User: What surface of the target does this minibinder cover? The target is an inositolphosphotransferase Aur1/Ipt1 domain-containing protein from Frankiaceae, or possibly one domain of it.

Target: MTAPTAGPTRVGVHIAEDIDYYASPLGDPEIVAEERRHFADGTWTAYLLCTVVECPHCGHHYTTDALAGVVVETTSLVDAIVWADDPSLADADDYLHEQIRDLIDTEQANPTPPTEWVPLPVP

Starting binder: MKEIIFIVELPVRNMTPEEIEELEREILEWARANGYENARFEILPDDPDYLLFEARKRLEDLR

Reply: It covers an exposed strand edge, target V11 to I15, and neighbouring helices bearing I81, D85 and I104. The binder's first strand pairs with that edge through backbone hydrogen bonds. All structures and outcomes here are computed predictions about the interface, not measurements.

User: What happens with I to R at binder position 4 and F to Y at 53?

Reply: Binder I4 rests against target D85 and I104, while F53 grazes target I81. Predicted affinity decreases sharply, and no reliable complex emerges. Burying a charge beside target I104 may be costly, though the substitutions are not tested separately.

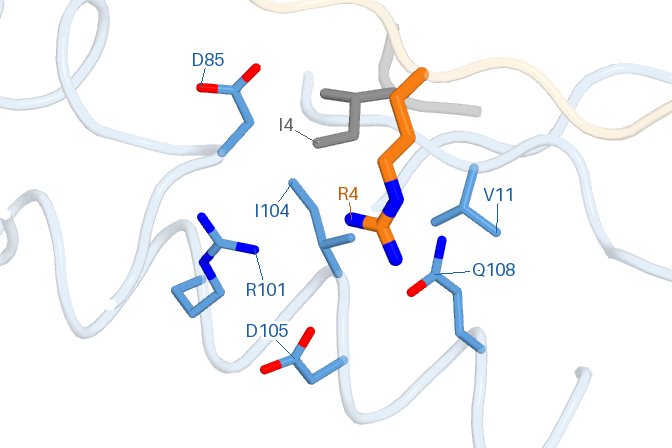
I4R overlaid on the parent pose near target D85 and I104, with the old side chain gray, the new one orange and target residues blue. Throughout, dashed lines are the polar contacts of just the one model drawn; only those that persist from model to model count as bonds in the text.

User: What about I to L at position 5 and E to D at 9?

Reply: Binder I5 contacts target R10, V11, E54 and H61; E9 hydrogen-bonds to target H14 and I15 and touches A16. Predicted affinity is essentially unchanged, so the parent sequence stays. Both new residues keep their hydrogen bonds, although leucine packs only against target H61 and binder E3 loses its backbone bond. The similar chemistry probably preserves enough of the pairing.

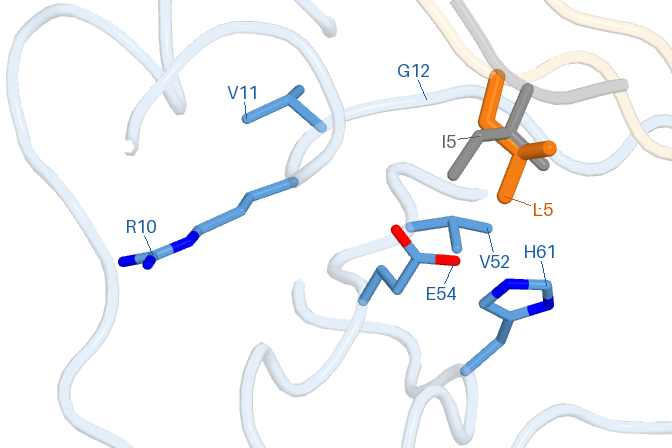
I5L beside target R10, V11, E54 and H61.

User: And L to M at position 23 with Y to K at 36?

Reply: Binder L23 brushes target V78, and Y36 lies against target D85, hydrogen-bonding to it. There is a large decrease in predicted affinity, with no dependable pose. Lysine might seem suited to an aspartate, so the contacts do not explain this.

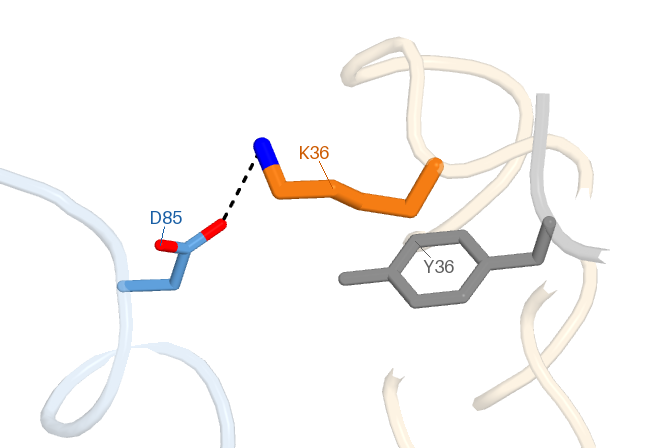
Y36K near target D85.

User: How do K to I at position 2 and I to V at 5 fare?

Reply: Binder K2 lightly touches target T9 and Q108, while I5 sits among target R10, V11, E54 and H61. Predicted affinity decreases. The new I2 meets target Q108, and V5 keeps its backbone bonds but loses its packing. Valine may be too short to fill this site.

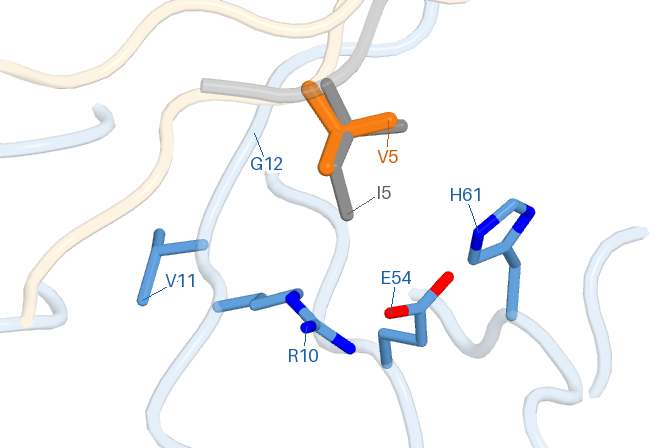
I5V with target R10, V11, E54 and H61.

User: Suppose E goes to T at position 9, Y to W at 50 and F to Y at 53?

Reply: Binder E9 bonds to target H14 and I15, Y50 bonds to target E17, and F53 skims target I81. This variant decreases predicted affinity. T9 keeps the hydrogen bonds, but neither new ring holds a contact. The binder shifts and its V8 leaves target L77 and I81, which may contribute despite new packing elsewhere.

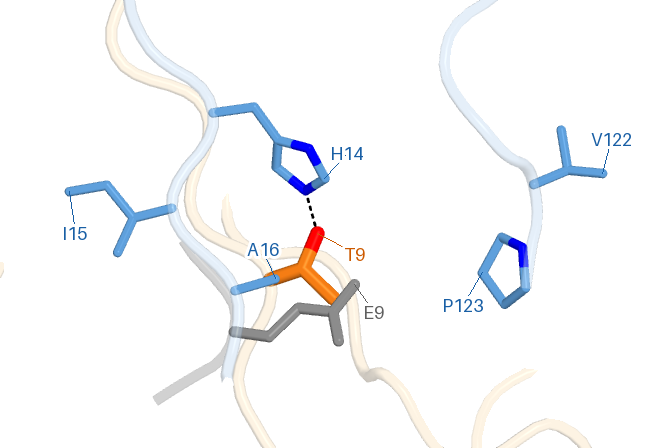
E9T beside target H14, I15 and A16.

User: What follows from M to Y at position 1 and Y to N at 36?

Reply: Binder M1 just reaches target P8 and T9, and Y36 bonds to target D85. Predicted affinity stays about level, and neither substitution is kept. The new residues make no lasting contact, but in a shifted pose binder N34 bonds to target D85, perhaps compensating for the tyrosine.

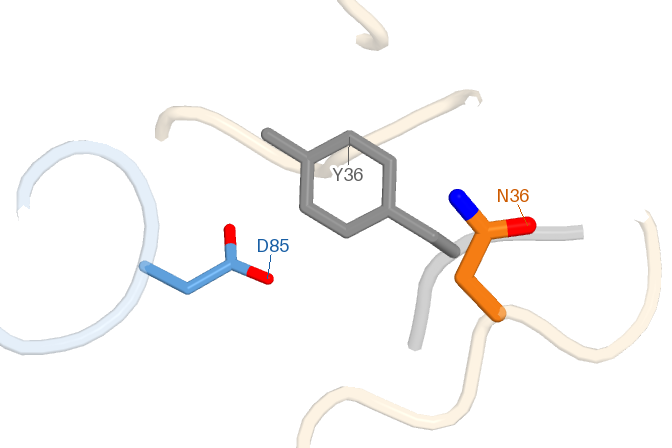
Y36N near target D85.

User: What about K to F at position 2 and E to F at 3?

Reply: Binder K2 grazes target T9 and Q108; E3 forms a salt bridge with target R10 and a backbone bond with V11. Predicted affinity decreases greatly, leaving the binder's placement uncertain. Losing the charge pair is a plausible cause, as is exposing adjacent oily rings.

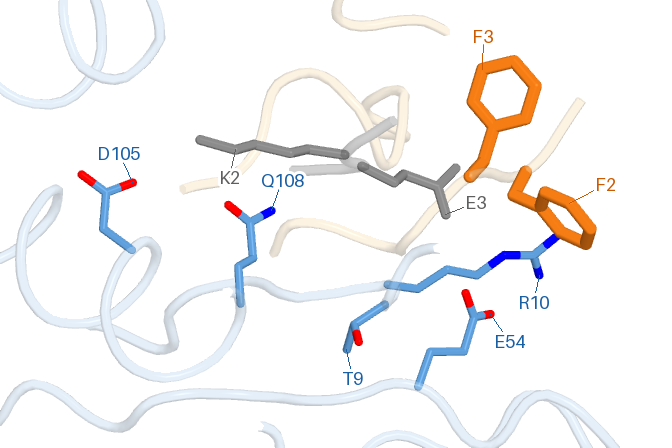
K2F and E3F overlaid on the parent pose near target T9, R10 and Q108.

User: And I to N at position 5, E to I at 9 and Y to N at 50?

Reply: Binder I5 nestles by target V11 and H61, while E9 and Y50 bond to target H14 and E17, respectively. A steep decrease in predicted affinity follows, without a trustworthy pose. Making a packing residue polar and a hydrogen-bonding residue nonpolar probably mismatches both sites, though no substitution is isolated.

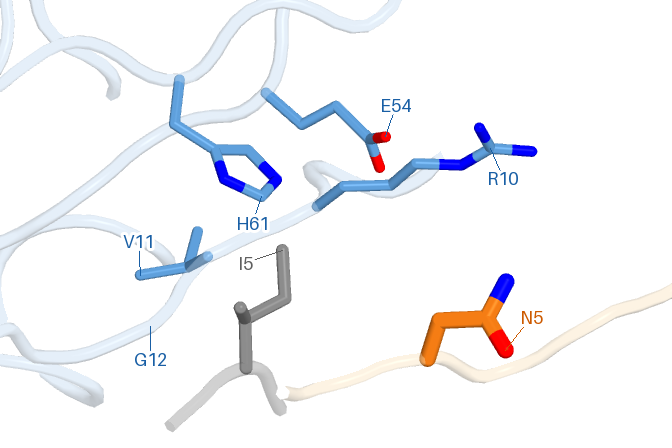
I5N overlaid on the parent pose near target R10, V11 and H61.

User: How about I to V at position 7 and P to N at 11?

Reply: Binder I7 pairs with the backbone of target V13 and I15 and leans on H14 and H61; P11 touches target Y47. Predicted affinity decreases steeply, and the complex is unresolved. A smaller side chain and the loss of proline's rigidity could both loosen the strand.

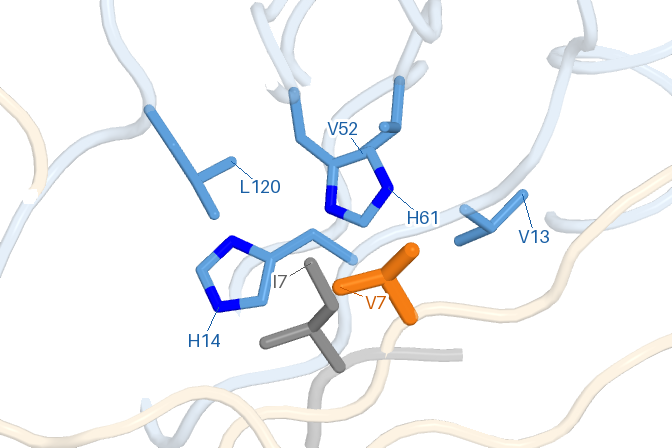
I7V among target V13, H14, V52 and H61.

User: What do E to K at position 3 and E to D at 54 do?

Reply: Binder E3 pairs with target R10, while the binder's own E54 has no steady partner on the target. The decrease in predicted affinity is large, with no credible docking. Lysine probably repels target R10, and both variants that remove E3 point to the value of its salt bridge.

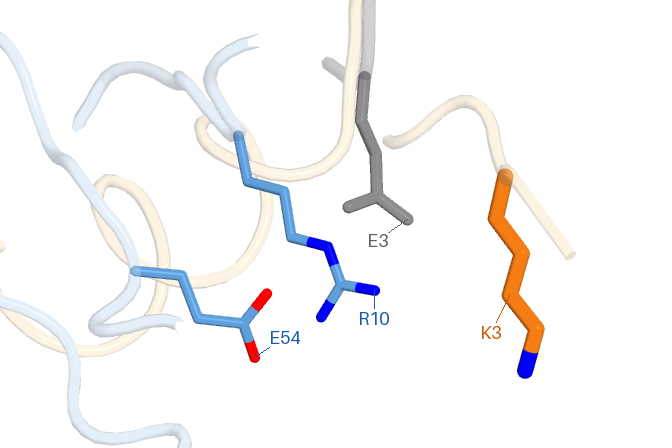
E3K overlaid on the parent pose beside target R10 and E54.

User: And K to R at position 2, F to W at 53 and L to F at 59?

Reply: These binder residues make only glancing contacts: K2 with target T9 and Q108, F53 with target I81, and L59 with target D85. Here predicted affinity decreases. R2 settles against target Q108, but neither new ring engages. Their bulk may drive the accompanying shift, which takes binder V8 and L10 off target L77.

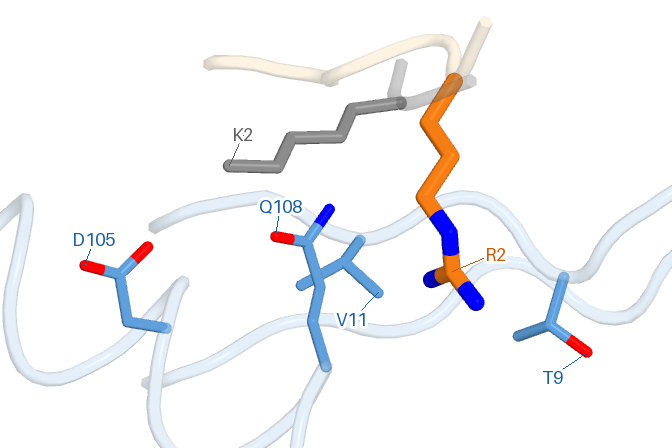
K2R near target T9 and Q108.

User: What about I to F at position 4, E to D at 9 and D to N at 47?

Reply: Binder I4 touches target D85 and I104, E9 bonds to target H14 and I15, and D47 has no steady contact. Predicted affinity increases greatly, and this variant becomes the parent sequence. In a shifted pose, F4 lies against target G12, V13, I100 and I104. D9 keeps its bonds and touches target P123, whose backbone bonds to binder N47, while binder Y50 leaves target E17. The ring likely fills a hydrophobic hollow, and neutral asparagine may suit the target's acidic chain end, but the credit cannot be divided.

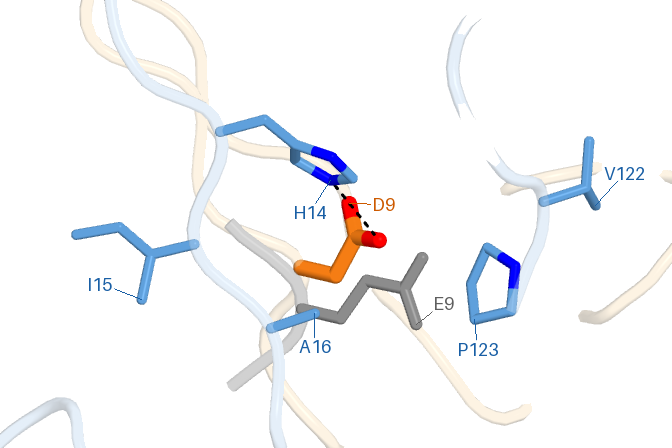
E9D beside target H14, A16 and P123.

User: How do I to V at position 27, Y to R at 50 and R to H at 63 compare?

Reply: In the new parent sequence, I27 brushes target V82, Y50 rests on target P123, and R63 forms a salt bridge with target D93 and bonds to H97. Together the substitutions decrease predicted affinity. V27 meets target I81, R50 disengages, and H63 touches only target P87. The lost ring packing and polar bonds may be responsible.

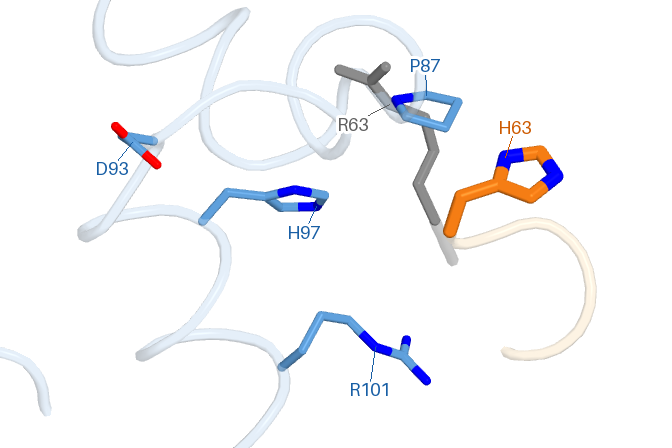
R63H with target P87, D93 and H97.

User: And F back to I at position 4, with A to E at 33?

Reply: Binder F4 spans target G12, V13, I100 and I104, while A33 has no stable target contact. Predicted affinity decreases. Isoleucine reaches only target I104, and binder E33 finds no partner. This supports a role for the ring, though an effect of E33 on its helix remains possible.

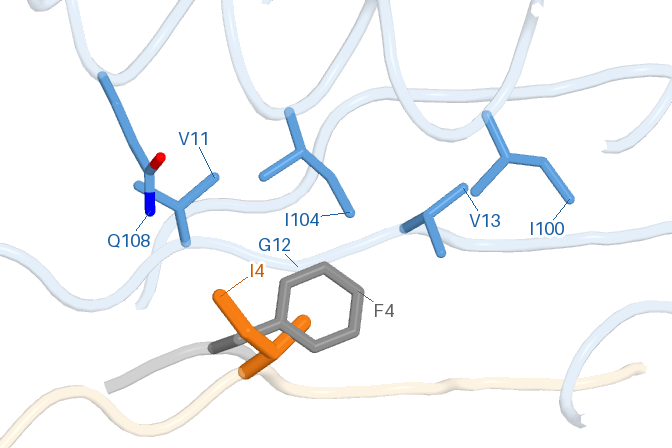
F4I among target G12, V13, I100 and I104.

User: What happens with M to S at position 1 and F to L at 6?

Reply: Binder M1 grazes target T9, and F6 contacts target V13, I15 and I81. Predicted affinity increases, so both substitutions join the parent sequence. S1 still skims target T9, L6 packs only against target I15, and binder R63 loses its salt bridge. The contacts do not explain the gain; leucine may simply fit more easily beside binder F4.

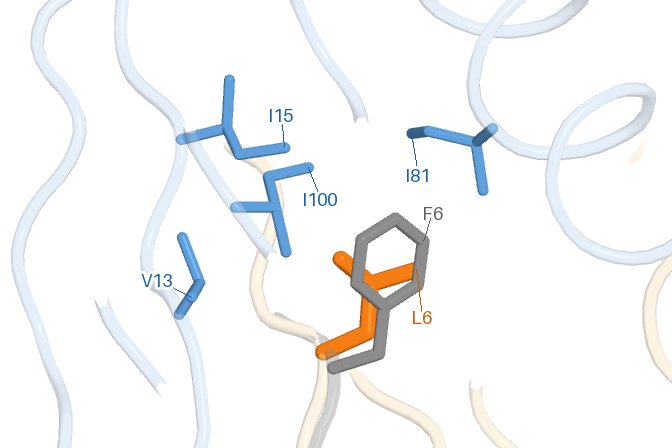
F6L near target V13, I15 and I81.

User: What about I to P at position 7, K to R at 57 and D to F at 61?

Reply: Binder I7 bonds to target V13 and I15 and contacts H14, V52 and H61. Binder K57 pairs with target D85, and binder D61 has no steady contact. Predicted affinity decreases sharply, with no convincing pose. Proline lacks a backbone amide hydrogen, so it probably disrupts the strand pairing.

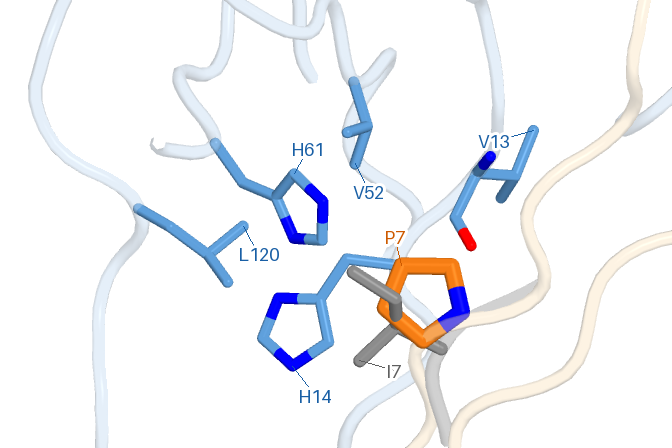
I7P overlaid on the parent pose near target V13, H14 and H61.

User: And N to G at position 34 with Y to Q at 50?

Reply: Binder N34 lightly touches target D85, and Y50 lies against target P123. The variant shows a large decrease in predicted affinity and cannot be placed reliably. Glycine may weaken the binder's helix, and glutamine lacks a ring to stack on proline; either could matter.

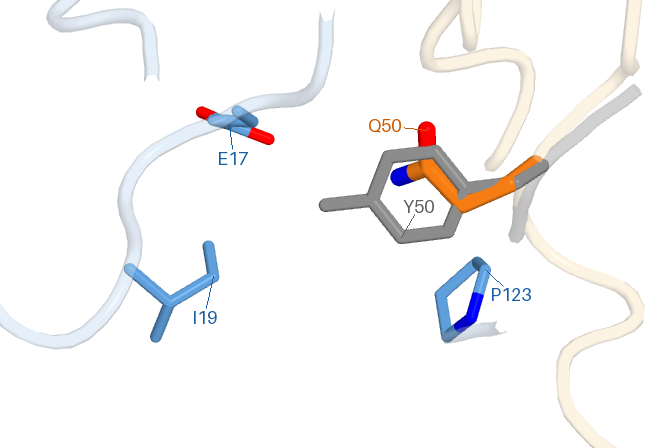
Y50Q overlaid on the parent pose near target E17, I19 and P123.

User: Which design comes out best overall?

Reply: The one carrying S1, F4, L6, D9 and N47, with a confidently modelled interface and predicted affinity far above the start.

Final binder: SKEFILIVDLPVRNMTPEEIEELEREILEWARANGYENARFEILPDNPDYLLFEARKRLEDLR

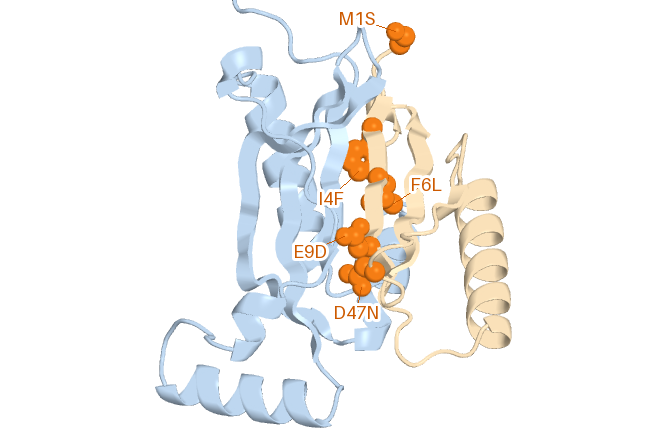
The final complex, with the target pale blue, the binder pale orange and side chains that differ from the start as orange spheres.

User: So what does this target want from a binder?

Reply: The predictions favor a strand paired along the target's edge through binder positions 3, 5, 7 and 9. They favor an acid at 3 for target R10, isoleucine or leucine at 5, isoleucine at 7, and an acid at 9 bonding to target H14. On the strand's other face, they favor phenylalanine at 4 against target I100 and I104, with leucine at 6. Around it, binder N47 and Y50 meet target P123, W30 covers target I81 and V82, and K57 pairs with target D85.

Since substitutions come in groups, each preference is an inference. The predictions argue against a positive charge at binder position 3 or 4, a smaller or polar residue at 5, valine or proline at 7, replacing Y50, and larger rings at 53.